# Recognition of a Clp R domain-containing protein by a helical minibinder

The target is a Clp R domain-containing protein from Streptomycetaceae, and the binder is a 68-residue miniprotein of three helices. All structures and binding effects described here are computed predictions, not measurements.

Target sequence: MSESSTAPRLKPVLGLARIEAERRGDRRIGTDHLLLALMHFPKEPPARALGATLAEGRSAMDAMDRDALRAIGVHLDMPLAPPPTRGNRRLPLNSSARSAVGESKRFADREGKGRRIEPRHLLLALLTARHPDPAADLLSALSLDPDGVRQRLAAT

Starting binder sequence: MSSSEKEIEKLKKKIRKLLEKMPVVGVSDSRTPRALLRLARALGDEDLEKAAEKVVEEFDKEEEEEEQ

Structure prediction before any mutation:
């Protein structure tokens, strides 16, 4: 039993996912941004189960961009600078991110009637993703096995 | 123009050609056009940024239509 900690609600995670998407100049929140958002809470069970830091997640996302460019023959010797900060732009979830949030509710419902959706339910949903889903590709880039993450999450 | 500037201009021309020929229909992975946009911003080329933004917008519209 966690003695003094309170599990964070899902809404702050969604807000951080928006920040991660804005940081990259993306126009929609994807499952990769949801995964990064979980890493903002390093002492909470989802981030502990992942075992990757936010910095490592952000670096993996940058590497995935460079790999995509390399695949079409663009080889960079320069860093990709972050885009300028945009103001009060609202970012919707894309299709796969909306599905992941919906699946989070199903995981919560299995645990009991009226169970609040928590960040760990989102992680469980994200772990079901498969290539070419952005979350699945980010996990792969971090050398994280979904089954291993699931097992570590269950041991908390 | 310095050697570095010539390399940058060559890169910009390559990116523009890639953007002009990038297929949208039947492509589910939008990481490549978003990476090109990010690169266009890093290069500071407003015309290239606008071209990349249009391609990304086309991918966004295609994704929304597939949801329905």
């Amino acid at each position: 039993m966690s003695e003094s900690s309170t599990a964070p609600r899902l809404k702050p995670v969604l807000g951080l996912a928006r920040i991660e998407a804005e940081r990259r100049g993306d126009r929609r929140i994807g499952t990769d941004h949801l995964l990064l958002a979980l890493m903002h809470f390093p002492k909470e069970p989802p981030a502990r189960a992942l075992g990757a830091t936010l910095a490592e997640g952000r670096s993996a996302m940058d590497a995935m961009d460079r790999d995509a460019l390399r695949a079409i023959g663009v080889h960079l010797d320069m860093p990709l600078a972050p885009p300028p900060t945009r103001g009060n732009r609202r970012l919707p979830l894309n299709s796969s991110a909306r599905s992941a949030v919906g699946e989070s509710k199903r995981f919560a419902d299995r645990e009991g009637k009226g169970r609040r959706i928590e960040p760990r339910h989102l992680l469980l949903a994200l772990l079901t993703a498969r290539h070419p889903d952005p979350a699945a590709d980010l996990l792969s880039a971090l050398s994280l096995d979904p089954d291993g993450v699931r097992q570590r999450l269950a041991a908390t | 123009m310095s050697s570095s500037e010539k390399e940058i201009e060559k890169l910009k021309k390559k990116i523009r050609k890639l953007l002009e020929k990038m297929p949208v229909v039947g492509v589910s992975d939008s990481r490549t056009p978003r990476a090109l946009l990010r690169l266009a911003r890093a290069l500071g080329d407003e015309d290239l940024e606008k071209a990349a933004e249009k391609v990304v917008e086309e991918f966004d519209k295609e994704e929304e239509e597939e949801e329905q």

Binder helix 2 forms the centre of the interface. Its R31 makes salt bridges with target D32 and D65, R34 with target D26, and R38 with target D26 and D65. Its T32, A35, L36, L39 and L43 lie along a nonpolar surface that includes target L69, I72, L76, M78 and L80, while R41 rests on target P83.

From helix 1, K14 hydrogen-bonds to the backbone of target G73, and L18 meets target I72. From helix 3, D60, E64 and E67 pair with target R27, R28 and R98, respectively.

Each variant is built on and compared with the baseline, the best design so far. Residues belong to the binder unless identified as the target's.

## L39A/E57K

Next to the starting design, the L39A/E57K variant is predicted to bind the target better. L39 lies against target L76 and L80, which alanine only grazes. Other contacts form, however: I15 with target V74, A42 with target M78, and L43 with target L76. The smaller side chain may let the surfaces settle together, but K57 also gains closer contact with target R27, so the credit cannot be assigned. Both substitutions enter the baseline.

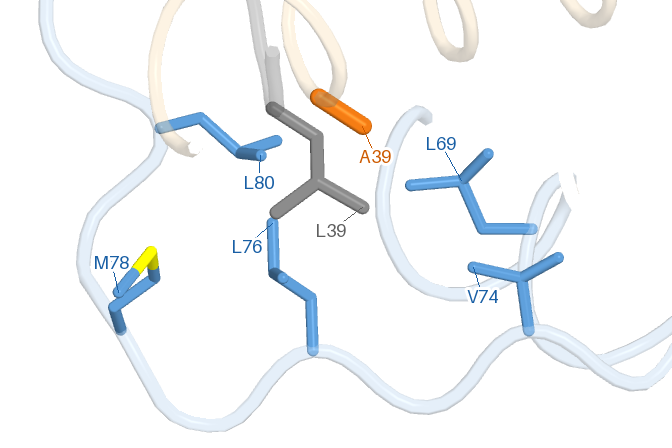
L39A with target L69, V74, L76, M78 and L80; in close-ups the old side chain is gray, the new one orange and target residues blue. Throughout, dashed lines are the polar contacts of just the one model drawn; the text follows the consensus of the predictions, so the two can differ.

## D60E

In predicted affinity, D60E is probably indistinguishable from the baseline. The longer acid keeps the salt bridge with target R27. Elsewhere, R31 exchanges target D32 and D65 for target D137, and E64 gains a hydrogen bond to target S95. D60 is retained.

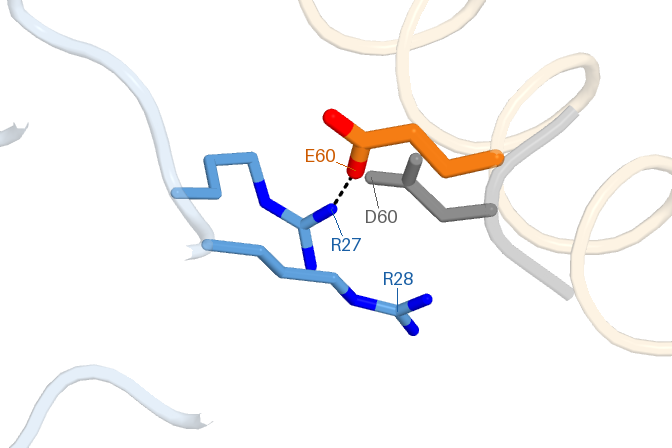
D60E beside target R27 and R28.

## R34I/E63N/Q68L

R34I/E63N/Q68L is expected to weaken the complex. Before and after, positions 34 and 63 only brush target D26 and S95, respectively. L68 reaches target R90 and R38 settles against target R24, while K57 leaves target R27. These contacts do not readily explain the loss, and the variant is dropped.

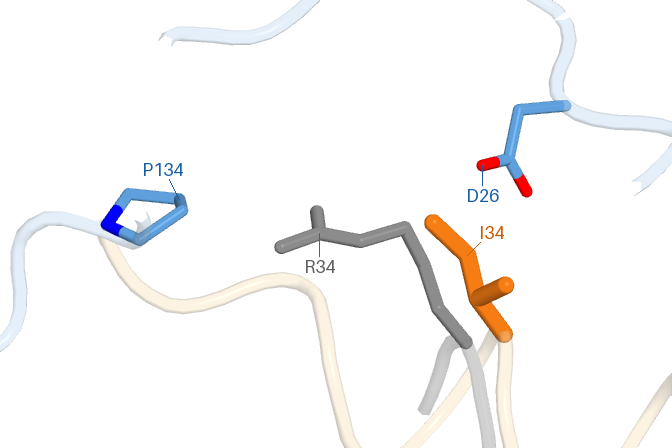
R34I with target D26 and P134.

## V27S/D29E

The V27S/D29E variant is predicted to bind about as well as the baseline. Both positions lie in a binder loop and start without a lasting target contact. S27 gains none, and E29 merely skims target P132 and P134. Although E63 now meets target N94, the baseline stands.

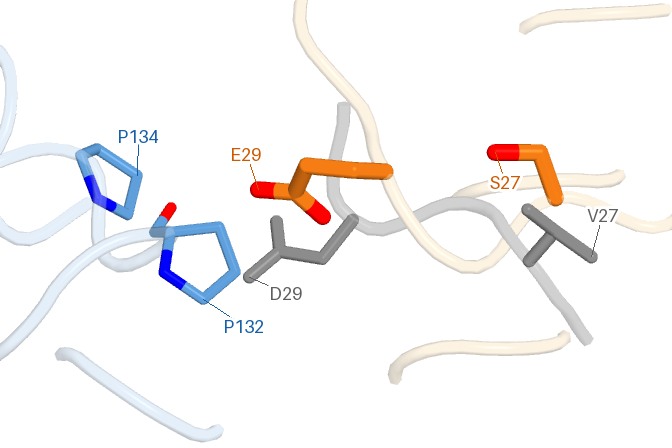
D29E and V27S with target P132 and P134.

## R31N/R38Y/A42V

Modelled binding for R31N/R38Y/A42V is probably far looser than for the baseline. The variant cannot be placed reliably on the target, so its contacts are unknown. It removes the arginines that pair with target D26, D32 and D65, and enlarges the residue against target M78. Lost charge complementarity is a plausible cause, though no substitution is isolated. None is kept.

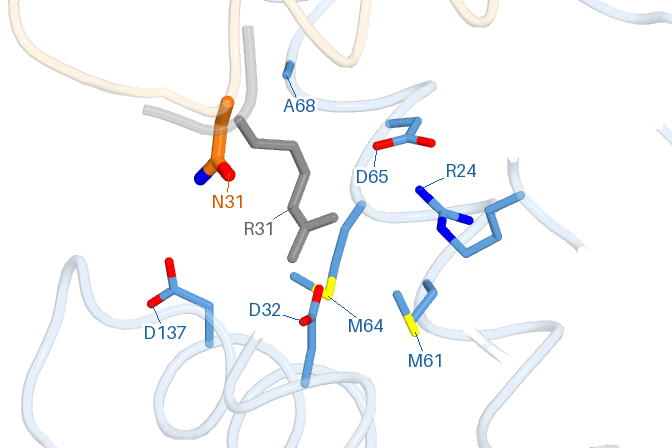
R31N with target R24, D32, M61, M64, D65, A68 and D137.

## K14Q/D29G/R38L

A weaker complex is expected with K14Q/D29G/R38L. Q14 preserves the hydrogen bond to the backbone of target G73, and position 29 still has no stable partner. L38 lies against target R24 and L80 but cannot replace the salt bridges to target D26 and D65. That loss may outweigh a new pairing of R34 with target D32, though R41 also leaves target P83. The baseline is unchanged.

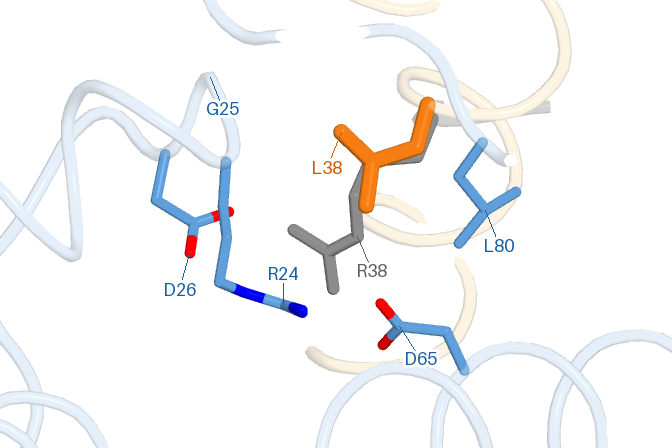
R38L among target R24, G25, D26, D65 and L80.

## E65L

Compared with the baseline, E65L is predicted to bind about equally well. Neither side chain at this helix 3 position holds a contact with the target, which fits the indifference to charge. E65 stays.

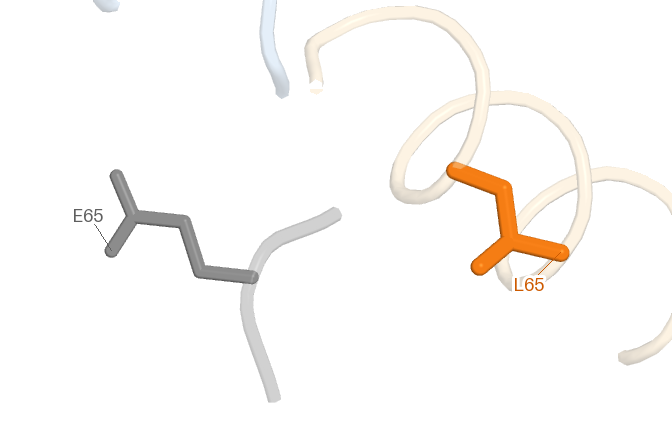
E65L, with the old binder laid onto the new pose and no target residue close enough to draw.

## R41Y

The computed complex with R41Y is probably tighter than the baseline. Arginine touches target P83 and hydrogen-bonds to the backbone of target G25. Tyrosine gives up that bond and spreads across target A81, P83 and P84. Aromatic rings sit well against proline rings, which may explain the gain.

Elsewhere, L11 meets target L76, R34 target D26, and L37 target P83, while K57 leaves target R27. R41Y joins the baseline.

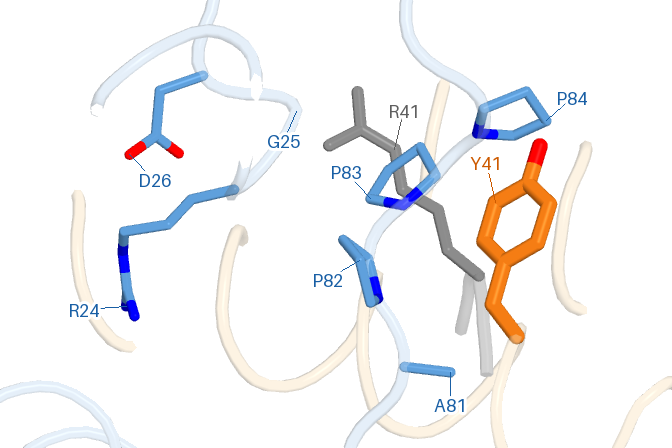
R41Y with target R24, G25, D26, A81, P82, P83 and P84.

## I15L/R38L/A39G

I15L/R38L/A39G is expected to weaken the complex greatly. L15 loses hold of target V74. L38 touches target D65 and P83, but forfeits the salt bridges to target D26 and D65 and the hydrogen bonds to the backbone of target R24 and A81. G39 offers almost no contact and may destabilize helix 2. Any of these could contribute, and all are discarded.

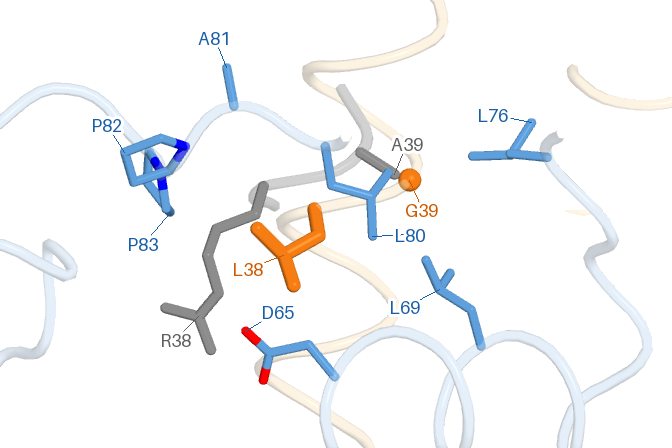
R38L and A39G with target D65, L69, L76, L80, A81, P82 and P83.

## V27N/A52G/E67A

Relative to the baseline, V27N/A52G/E67A is predicted to bind better. Positions 27 and 52 have no persistent target contact before or after. A67 gives up a salt bridge with target R98 and a hydrogen bond to the backbone of target S95. Meanwhile R38 gains contact with target L80, and R34 eases away from target D26. The contacts leave the improvement unexplained, and all three substitutions are carried forward.

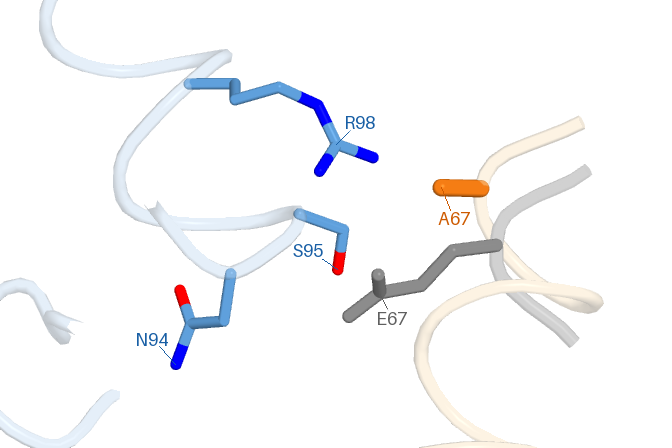
E67A beside target N94, S95 and R98.

## R38N

In the prediction, R38N is probably looser than the baseline. Asparagine keeps the main-chain hydrogen bond and contact with target A81. It loses the salt bridges to target D26 and D65, the hydrogen bond to target R24, and contact with target L80 and P82. This isolated change suggests that arginine's charge and reach matter here, despite the nearby positive charge of target R24. R38 is retained.

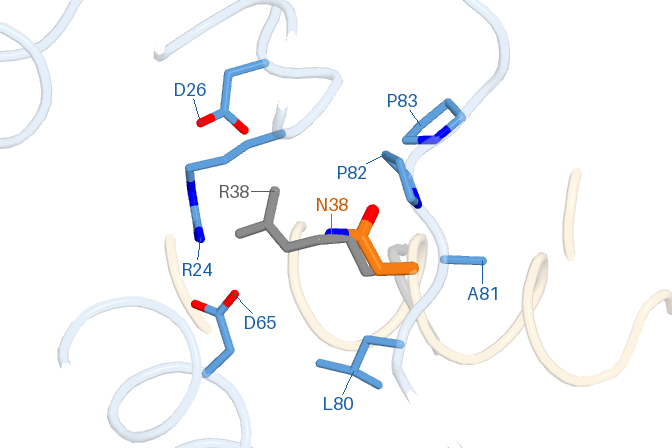
R38N with target R24, D26, D65, L80, A81, P82 and P83.

## L18N/E53S

L18N/E53S is expected to leave binding essentially unchanged. N18 still rests on target I72, whereas S53 loses a salt bridge with target R27. New contacts from L11 and K14 to target V74 may compensate, or the bridge may contribute little. Neither substitution is adopted.

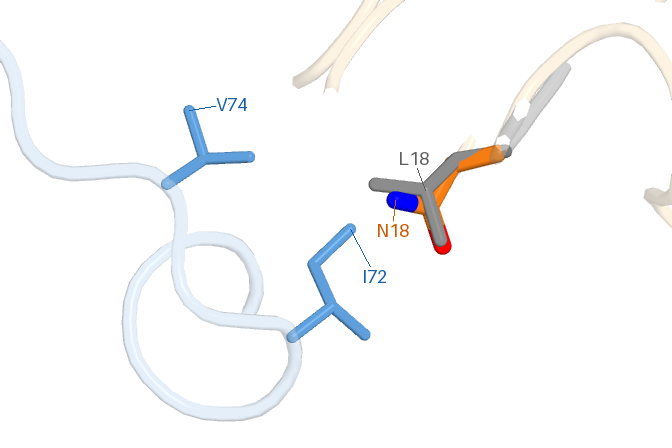
L18N next to target I72 and V74.

## R16M

The R16M variant and the baseline are predicted to bind similarly. This helix 1 position has no regular partner on the target as either arginine or methionine. R16 stays.

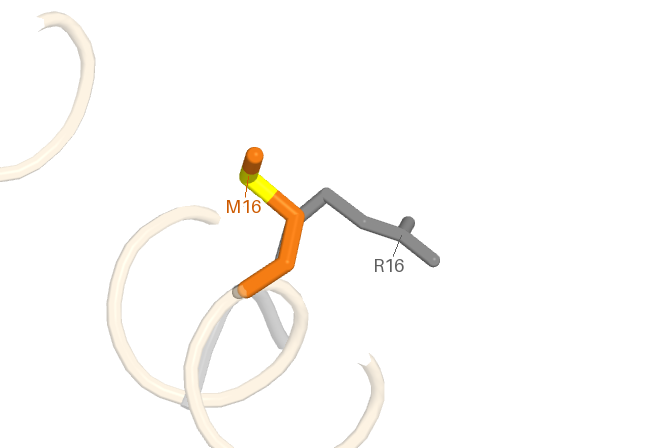
R16M, with no target residue near enough to draw.

## K61E

K61E probably matches the baseline in computed affinity. Neither residue engages the target consistently, and the accompanying loss of the salt bridge between E64 and target R28 carries no evident cost. The charge reversal is not kept.

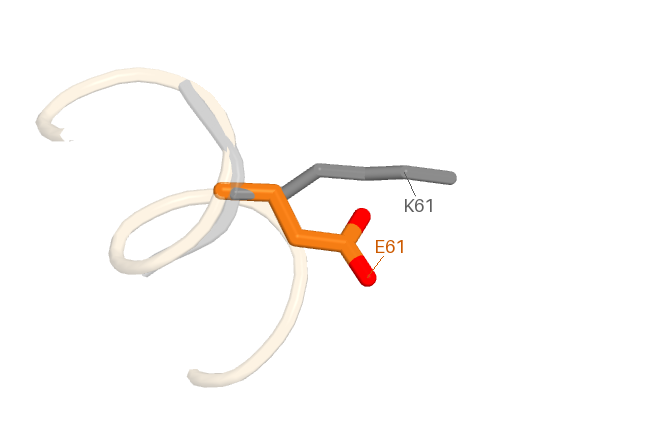
K61E, with no target residue within drawing distance.

## R34K

R34K is expected to have little effect on the strength of the complex. Arginine and lysine both make only glancing contact with target D26, and the charge is conserved. R38 slips off target L80 without apparent penalty. The baseline stands.

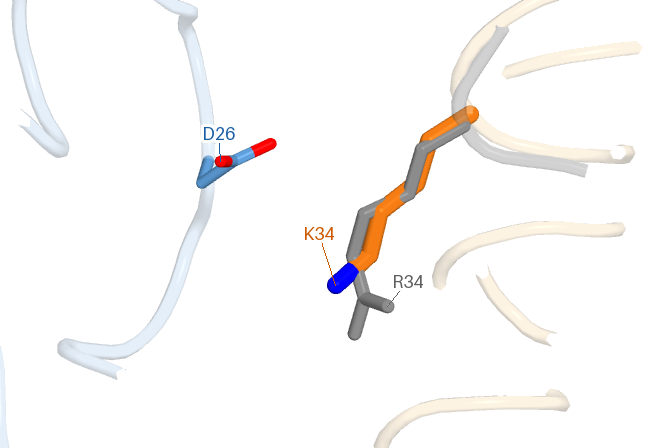
R34K beside target D26.

## I15V

Set against the baseline, I15V is predicted to bind about as well. Valine is shorter but likewise β-branched, and it maintains the contact with target V74, which may be all this position requires. R38 again loses contact with target L80. I15 is retained.

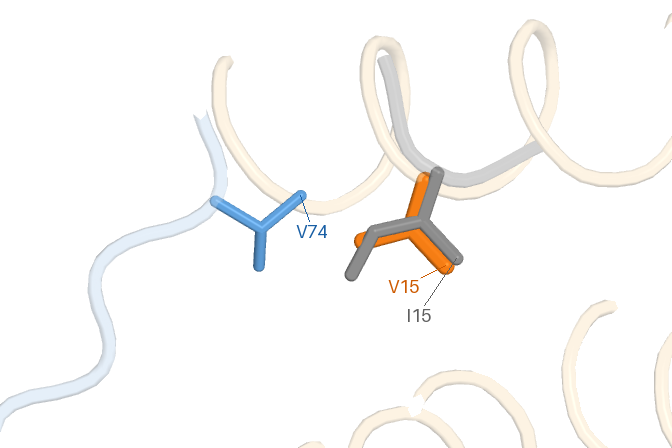
I15V with target V74.

## L11F/L36M/D60A

As modelled, L11F/L36M/D60A is probably much looser than the baseline. Position 11 shifts from target L76 to V74, M36 still covers target L69 and I72, and A60 removes an acid at the fringe of target R27 and R28. K14 loses its hydrogen bond to target G73, and R38 leaves target P82.

Gains elsewhere, including a salt bridge from R34 to target D32, do not compensate. The reshaped nonpolar side chains may disturb the fit, but their effect cannot be separated from that of the lost charge. The variant is dropped.

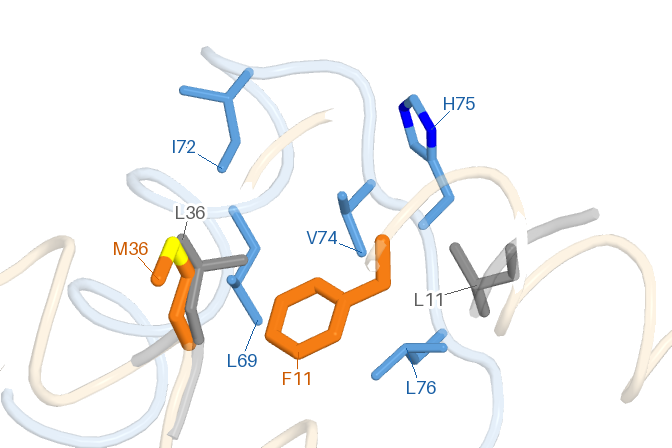
L36M and L11F with target L69, I72, V74, H75 and L76.

## I15F/E64L

I15F/E64L is expected to weaken the complex. F15 remains on target V74. L64 trades salt bridges with target R28 and R98 for packing against target R28 and P92 and a backbone hydrogen bond to target R98. E63 also gains hydrogen bonding to target S95. Lost charge pairing or extra bulk at position 15 could account for the result, and neither substitution is kept.

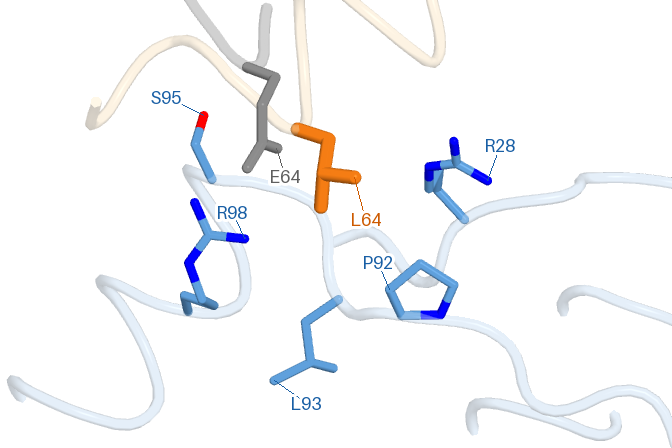
E64L with target R28, P92, L93, S95 and R98.

## The resulting design

The best design carries V27N/L39A/R41Y/A52G/E57K/E67A. It is predicted to bind far better than the starting design, and its interface is modelled with confidence.

Final binder sequence: MSSSEKEIEKLKKKIRKLLEKMPVVGNSDSRTPRALLRAAYALGDEDLEKAGEKVVKEFDKEEEEEAQ

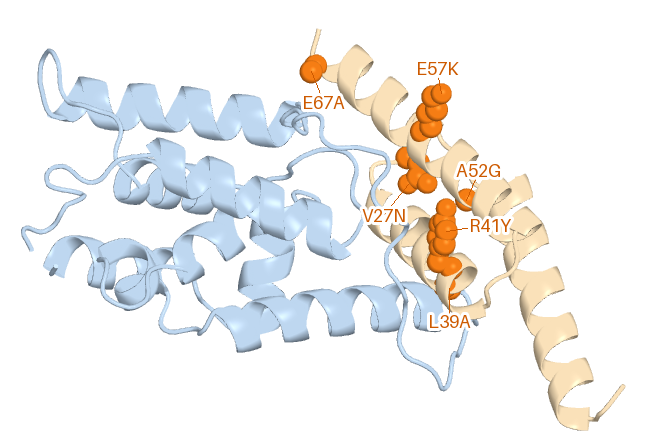
The whole final complex, with the target pale blue, the binder pale orange and side chains that differ from the start as orange spheres.

## What the target wants from a binder

The predictions favor an interface carried by helix 2, with arginine at position 38 to reach target D26 and D65, and tyrosine at 41 to cover target A81, P83 and P84. Single substitutions support both choices. Arginine at 31 complements target D32 and D65, while L36 and alanines at 35, 39 and 42 fit the adjoining nonpolar surface, although none of these is tested alone.

On the flanks, the favored designs keep aliphatic side chains at 11 and 15 against target L76 and V74, a hydrogen-bond donor at 14 for target G73, and an acid at 64 near target R28 and R98. Not every salt bridge appears necessary: variants lacking those from E53 or E67 suffer no net predicted loss. Positions 16, 61 and 65 tolerate the changes tried.

The predictions argue most consistently against replacing R38, since every variant with an uncharged residue there fares worse. Phenylalanine at 11 or 15, glycine at 39 and removal of the acid at 60 or 64 also warrant caution, though each appears only alongside other substitutions.